# Reshaping a nanobody against basic phospholipase A2 10

We start with a nanobody that rests against its target, basic phospholipase A2 10, using both its CDR loops and its framework. Every structure and binding outcome here is computed, not measured.

Target sequence: SLLQFNKMIKFETRKSGVPFYAAYGCYCGWGGRRPKDPTDRCCFVHDCCYGKLTKCNTKWDIYSYSLKSGYITCGKGTWCKEQICECDRVAAECLRRSLNTYKNEYMFYPDSRCRGPPEYTC

Starting nanobody: QVQLVESGGGMVQPGGSLRLSCAASGFVFIGDVMSWVRRAPGKGPEWVSSILPEDDSKLYADSVKGRFTISRDNAKNTLYLQMNSLKPEDTALYYCAKQPELSINGDVDWGQGTQVTVSS

Predicted starting complex, target first:
Amino acid sequence: SLLQFNKMIKFETRKSGVPFYAAYGCYCGWGGRRPKDPTDRCCFVHDCCYGKLTKCNTKWDIYSYSLKSGYITCGKGTWCKEQICECDRVAAECLRRSLNTYKNEYMFYPDSRCRGPPEYTC
Amino acid sequence: QVQLVESGGGMVQPGGSLRLSCAASGFVFIGDVMSWVRRAPGKGPEWVSSILPEDDSKLYADSVKGRFTISRDNAKNTLYLQMNSLKPEDTALYYCAKQPELSINGDVDWGQGTQVTVSS
């Protein structure tokens, strides 16, 4: 679920998913024209990952996972639960790797700067 | 319908203080992250502070740490920002904001903003 994803994000980045990632750039919280930076690209890929899981309840399904020293482990469950957990794990790790270019100025990025047809596809 | 109404802005000299308020309605206030965001002239939105629902953890941008205090009164559905030791660079339109859950399809809800001007 998104609550579990928020915990993964906090674990990897030490930033709570809200407020730091819920409206960042064009893809963290929204889809847009193109990702603004590496962090926004993590969110774009995460959106794509959820988009492939059309038969799954990606936002609310509760999966099994654990937070170990230095990494996230997805546990066993239904196919949907395992795939959703994998999407979330990969995104959280991506956000961690992208911290060196994270910009607070993108946290509440205006929708008007993201309008137009998508320039990138999954 | 989410409504956020800011008040308490004004003109103040450097070193002065102001307290901003945001009256909230149309959602379950106690359960959400609430934020203050400001827009200086010619600039985009800049996150200032947030308060988390679980334990009222308070987060601040580095530029305001030690000078600003976020708080809320859940009985009155009101968010506050106490601003002390104000500087000219704090001049901006200040917005109360409610961010969506961490999700690809949520929108930020904004108030109309309240102007803070810090000048000699």
């Amino acid at each position: 679920s998104l609550l579990q994803f928020n915990k993964m994000i906090k674990f990897e980045t030490r930033k709570s998913g809200v407020p730091f990632y819920a409206a960042y750039g064009c893809y963290c919280g929204w889809g847009g024209r193109r990702p603004k930076d590496p962090t926004d690209r993590c969110c774009f890929v995460h959106d794509c990952c959820y988009g492939k899981l059309t038969k799954c309840n990606t936002k609310w399904d509760i999966y099994s996972y654990s937070l170990k020293s230095g990494y996230i482990t997805c546990g066993k469950g239904t196919w949907c639960k395992e795939q959703i957990c994998e999407c979330d794990r990969v995104a959280a790790e991506c956000l961690r790797r992208s911290l060196n270019t994270y910009k607070n100025e993108y946290m509440f990025y205006p929708d008007s700067r993201c309008r137009g047809p998508p320039e990138y596809t999954c | 319908q989410v409504q956020l109404v800011e008040s308490g802005g004004g003109m103040v000299q450097p070193g002065g203080s102001l307290r901003l308020s945001c009256a909230a309605s149309g959602f379950v206030f106690i359960g959400d992250v609430m934020s203050w965001v400001r827009r200086a002239p010619g600039k985009g939105p800049e996150w200032v502070s947030s308060i988390l629902p679980e334990d009222d953890s308070k987060l601040y941008a580095d530029s305001v740490k030690g000078r600003f205090t976020i708080s809320r009164d859940n009985a009155k559905n009101t968010l506050y920002l106490q601003m002390n030791s104000l500087k000219p660079e704090d001049t901006a339109l200040y917005y109360c904001a409610k961010q969506p859950e961490l999700s690809i399809n949520g929108d930020v809800d904004w108030g109309q903003g309240t102007q803070v001007t810090v000048s000699s």

Numbering runs sequentially along each chain, not by an antibody scheme. The nanobody's framework residues V37, P45, W47 and W110 gather around target F108. Its V33, S50, L59 and Q99 cover the target loop carrying V18, P19 and F20. From CDR3, L102 reaches target N6, I9, G17, Y21 and A22, while D107 lies against target W30.

Each round makes substitutions in the best nanobody so far, which we call the reference.

## Round 1: V33L+S50G

In CDR1, V33 rests on target V18, and in CDR2, S50 rests on target P19. We enlarge the first and strip the side chain from the second.

Predicted binding is greatly reduced, and no reliable pose emerges. Leucine may crowd the target loop, or glycine may remove support, but we cannot separate the two. The starting design remains the reference.

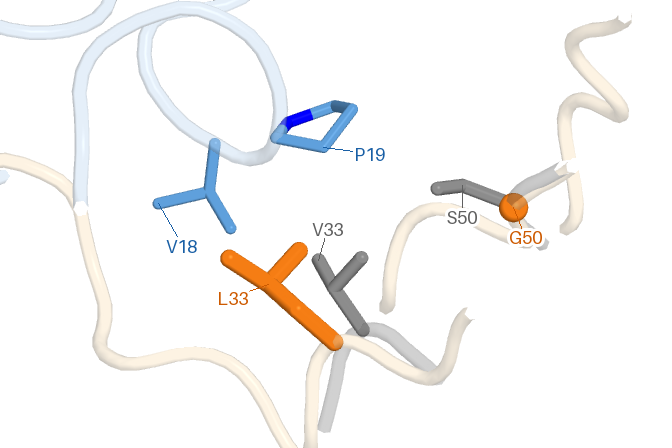
V33L+S50G laid onto the reference pose, with old side chains gray, new ones orange, and target V18 and P19 blue. Throughout, dashed lines are the polar contacts of just the one model drawn; a bond that most other predictions lack is treated as absent in the text.

## Round 2: S35L

S35, in CDR1, only grazes target P19 and F108. With leucine here, computed binding goes down sharply and the placement becomes uncertain. A light contact, it seems, need not mean there is room to fill.

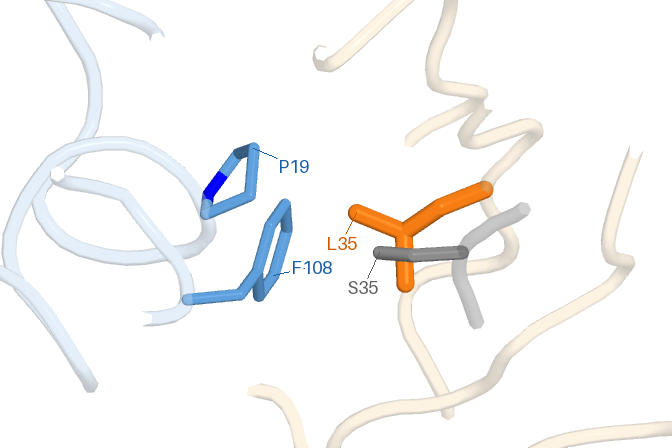
S35L beside target P19 and F108.

## Round 3: S50W

We return to the nanobody's S50, against target P19, and try tryptophan. This variant is predicted to bind far worse, with no dependable pose. The large indole ring probably cannot fit where serine sits.

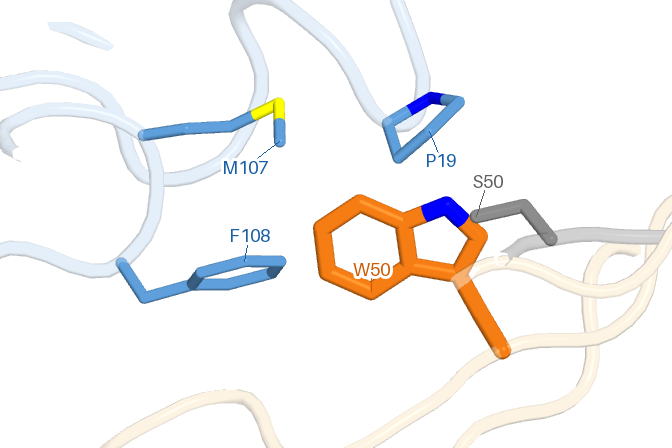
S50W with target P19, M107 and F108.

## Round 4: D107E

In CDR3, D107 leans on target W30. Glutamate keeps its charge and adds a methylene group.

Predicted binding is essentially unchanged. E107 meets the same tryptophan, so the extra reach apparently adds little, and we keep aspartate.

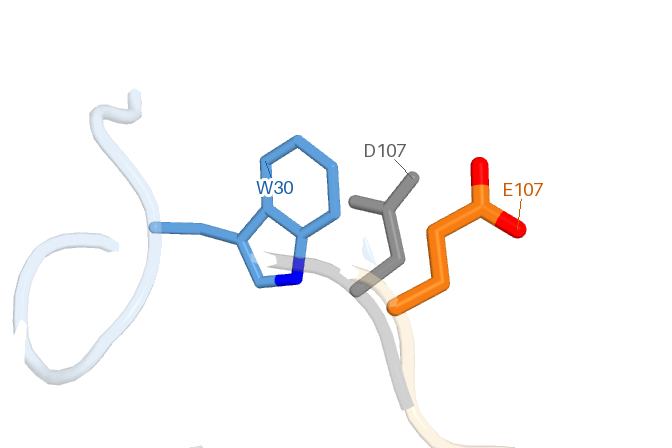
D107E next to target W30.

## Round 5: E101L

E101, also in CDR3, brushes target V18. Leucine trades its charge for a hydrophobic side chain.

Computed binding goes down, and the pose is too uncertain for us to read contacts. Perhaps this position prefers a polar group that can face water.

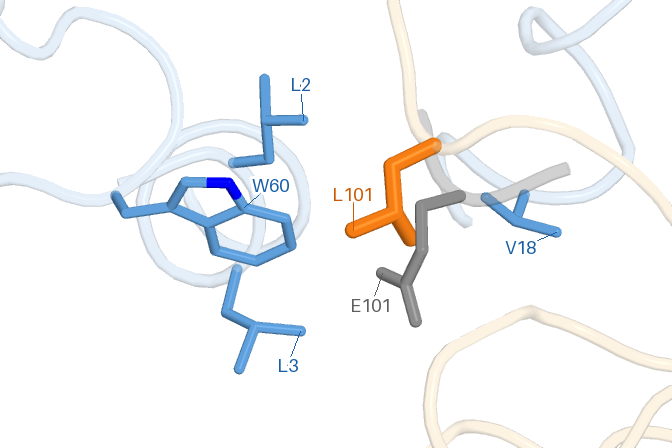
E101L with target L2, L3, V18 and W60.

## Round 6: L52W

L52, in CDR2, lightly touches target S16, V18 and P19. With tryptophan, predicted binding is much reduced, and the nanobody finds no convincing placement. Added bulk may again be obstructing this target loop.

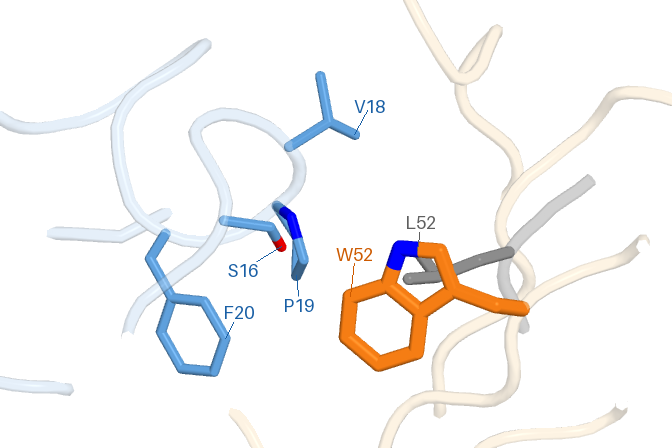
L52W near target S16, V18, P19 and F20.

## Round 7: V108I

The nanobody's V108, in CDR3, sits against target F108. Isoleucine makes it one carbon larger.

Computed binding stays about level. I108 keeps that contact, suggesting that a small addition fits. Elsewhere, binder L59 leaves target P19, binder Q99 loses its hydrogen bond to that proline's backbone, and binder L102 leaves target N6. Valine stays.

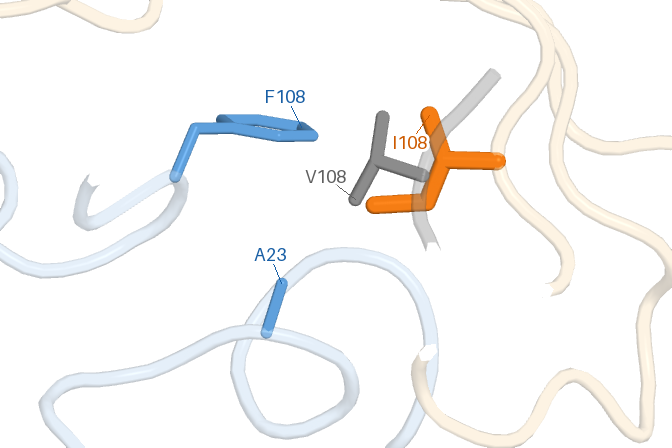
V108I with target A23 and F108.

## Round 8: S35M+I104Y

Here we enlarge both S35 in CDR1, which skims target P19 and F108, and I104 in CDR3, which skims target G29, W30, G31 and D47.

The pair is predicted to bind much worse and gives no trustworthy pose. Crowding at position 35 would agree with S35L, but the tyrosine could also be responsible.

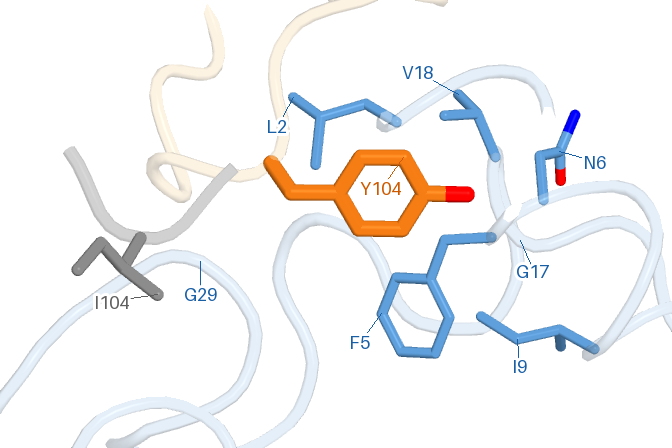
I104Y laid onto the reference pose, among target L2, F5, N6, I9, G17, V18 and G29.

## Round 9: E101L+V108W

Now we combine leucine at binder E101, which brushes target V18, with tryptophan at binder V108, which contacts target F108.

Computed binding drops steeply, leaving the pose unresolved. The loss exceeds that of E101L alone, so tryptophan probably adds a penalty, perhaps by overfilling a space that accepts isoleucine.

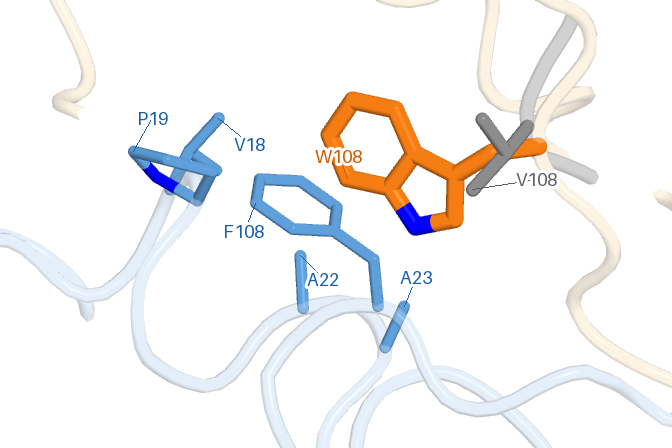
V108W with target V18, P19, A22, A23 and F108.

## Round 10: G106S

G106, in CDR3, makes glancing contact with target G29 and W30. With serine, predicted binding is about the same.

S106 grazes target A22 and W30, and binder I104 settles on that alanine, while binder L59 and Q99 lose their hold on target P19. These shifts may offset one another, and the reference stands.

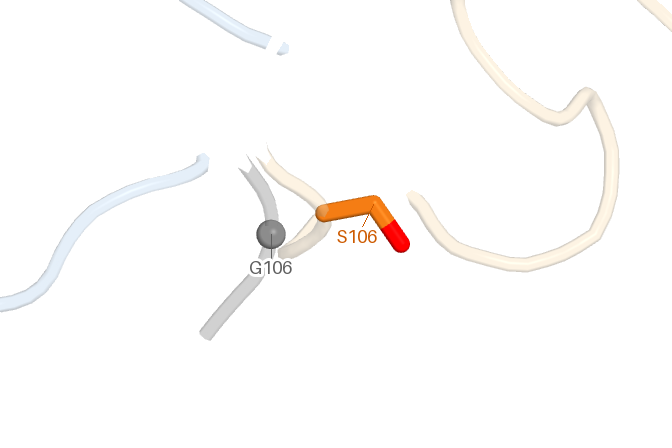
G106S, with no target residue close enough to be drawn.

## Round 11: A97M

A97, at the base of CDR3, just reaches target F108. With methionine, the nanobody is predicted to bind far worse and cannot be placed reliably. The longer chain may disrupt the framework's packing around that phenylalanine.

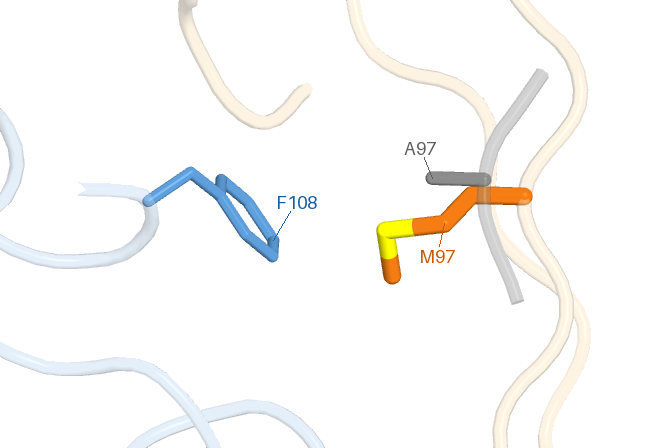
A97M beside target F108.

## Round 12: D107I

We revisit binder D107, on target W30, this time removing the charge with isoleucine. Predicted binding is roughly unchanged.

I107 has no persistent target contact. Binder L102 trades target N6 for L3, and binder I104 gains target W60, while target P19 loses its contact with binder L59 and its hydrogen bond with binder Q99. The tryptophan contact at position 107 looks dispensable. Our reference is still the starting design.

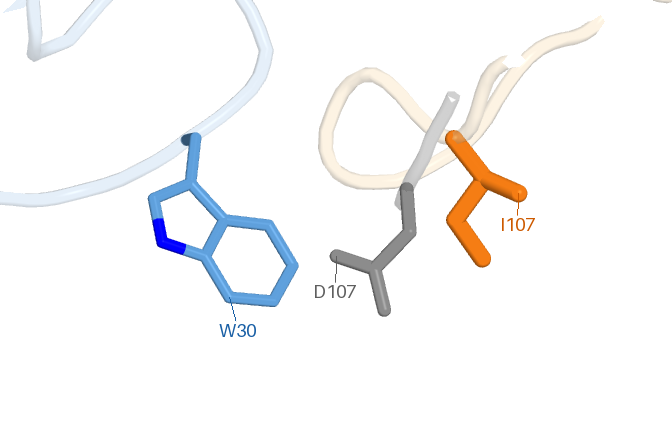
D107I with target W30.

## Round 13: L102A

L102, in CDR3, nestles among target N6, I9, G17, Y21 and A22. Alanine cuts it back to a methyl group.

Predicted binding is improved, and this becomes the reference. A102 now touches target L3, the backbone of binder E101 hydrogen-bonds to target N6, and binder I104 meets target L2. Binder L59 and Q99 both let go of target P19.

The likely explanation is that a smaller residue lets CDR3 settle differently. Even a side chain with many contacts can hold its neighbours away from better ones.

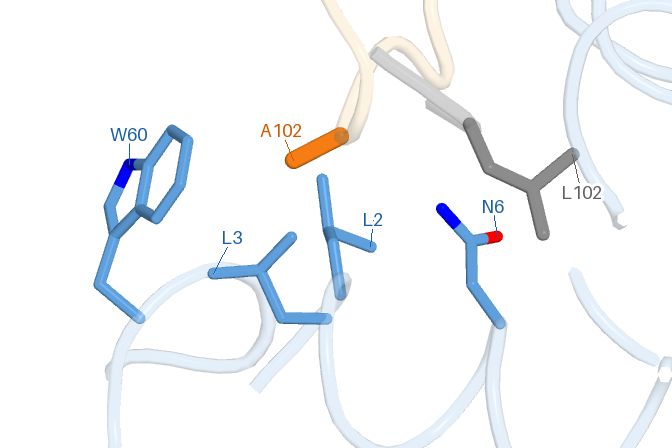
L102A, with the old binder laid onto the new pose, near target L2, L3, N6 and W60.

## Round 14: S50L+P100N

Leucine replaces S50 in CDR2, beside target P19, and asparagine replaces P100 in CDR3, which grazes target V18. Computed binding goes down, so we keep neither.

L50 contacts target P19 and M107, binder L52 and Q99 also pick up that proline, and binder E54 forms a salt bridge with target K10. However, binder P45 loses target F108, binder W47 loses target F20, and the backbone hydrogen bond to target N6 disappears. Those losses may outweigh the gains, though we cannot assign them to either substitution.

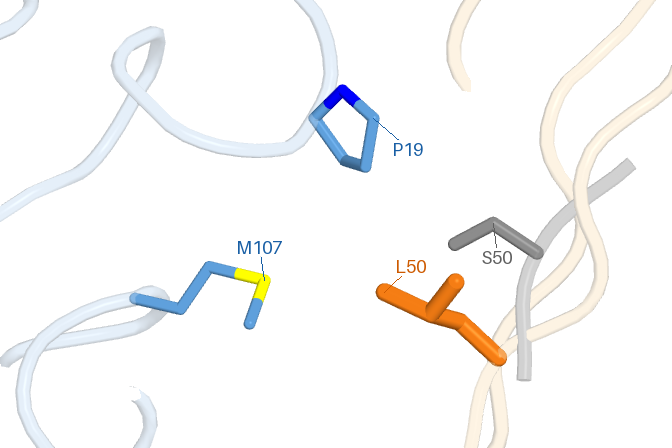
S50L with target P19 and M107.

## Round 15: S103D

S103, in CDR3, lightly touches target V18 and A22. With aspartate, the nanobody is predicted to bind better, and we carry S103D forward alongside L102A.

D103 lies against target W60. Binder I104 gains target G17, V18 and Y21, while binder A102 leaves target L3. No salt bridge appears, so the benefit may come from repositioning the loop: the isoleucine now covers part of the surface that binder L102 once occupied.

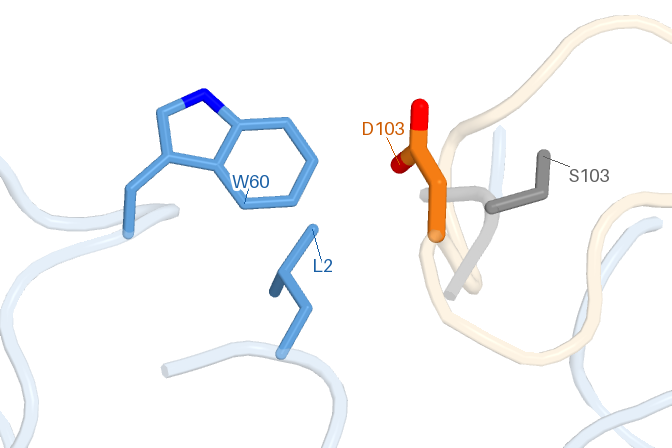
S103D near target L2 and W60.

## Round 16: P100D+N105Y

Within CDR3, P100 grazes target V18 and N105 rests on target L2. They become aspartate and tyrosine.

Computed binding goes up, and both join the reference. D100 still only grazes the valine. Y105 keeps target L2, adds target G29, H46, Y50 and K59, and hydrogen-bonds to target H46 and D47. Binder A102 regains target L3, while binder P45 loses target F108.

Tyrosine offers a ring for packing and a hydroxyl for polar partners, which plausibly suits this mixed site. Neither substitution is tested alone, however, so the gain belongs to the pair.

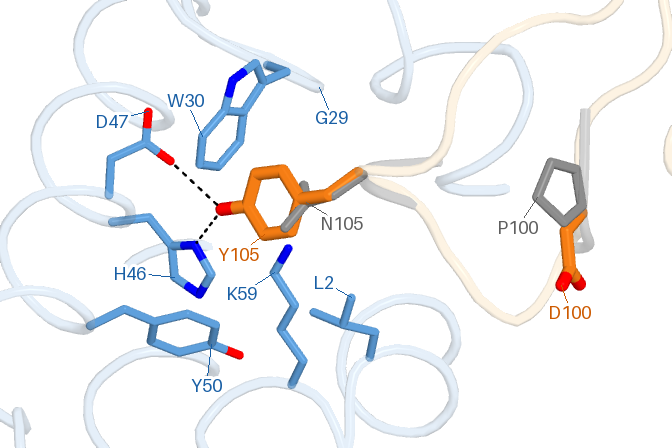
P100D+N105Y with target L2, G29, W30, H46, D47, Y50 and K59.

## Round 17: V33K

In CDR1, V33 now sits against target V18 and P19. Lysine brings length and a positive charge.

Predicted binding is greatly reduced, with no credible pose, and valine stays. A charge is probably costly against this nonpolar patch, and crowding would fit both this result and V33L+S50G.

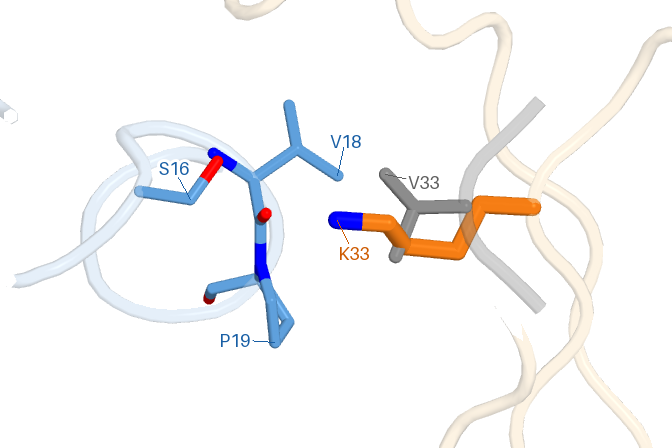
V33K beside target S16, V18 and P19.

## The design with P100D+L102A+S103D+N105Y

The best design is the reference from round 16. It is predicted to bind far better than the start, with a confidently modelled interface, and all its substitutions lie in CDR3.

Final nanobody: QVQLVESGGGMVQPGGSLRLSCAASGFVFIGDVMSWVRRAPGKGPEWVSSILPEDDSKLYADSVKGRFTISRDNAKNTLYLQMNSLKPEDTALYYCAKQDEADIYGDVDWGQGTQVTVSS

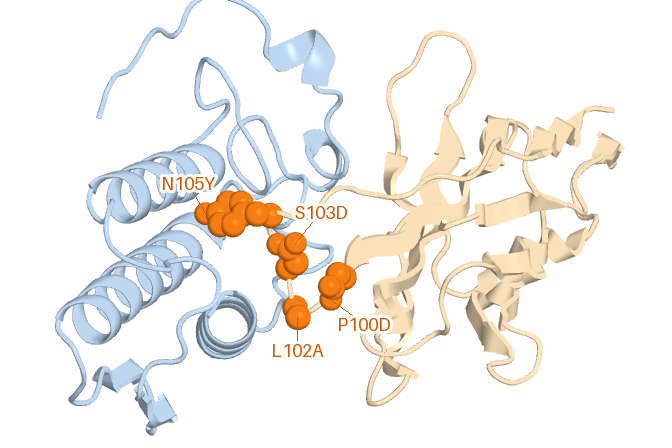
The final complex, with the target pale blue, the nanobody pale orange, and side chains that differ from the start as orange spheres.

So what does this target want from a binder? In CDR3, the predictions favor a small alanine at 102 against target L3, aspartate at 103 against target W60, and a hydrophobic isoleucine at 104 across target L2, G17, V18, Y21 and A22. They favor tyrosine at 105, introduced together with aspartate at 100, hydrogen-bonding to target H46 and D47. Binder E101 adds a backbone hydrogen bond to target N6.

They also favor preserving the original supports. The nanobody's hydrophobic V37, W47, V108 and W110, together with Q99, surround target F108, and its P45 meets target P110. Its compact V33 covers target V18 and P19, and its L59 covers target F20.

Binder positions 106 and 107 tolerate the substitutions tried, as 108 tolerates isoleucine, without predicted gain. The predictions argue against leucine at 101 and against added bulk at 33, 35, 50, 52 and 97, and probably against tryptophan at 108. The modelled gains come from reshaping CDR3 while leaving those surrounding side chains as they are.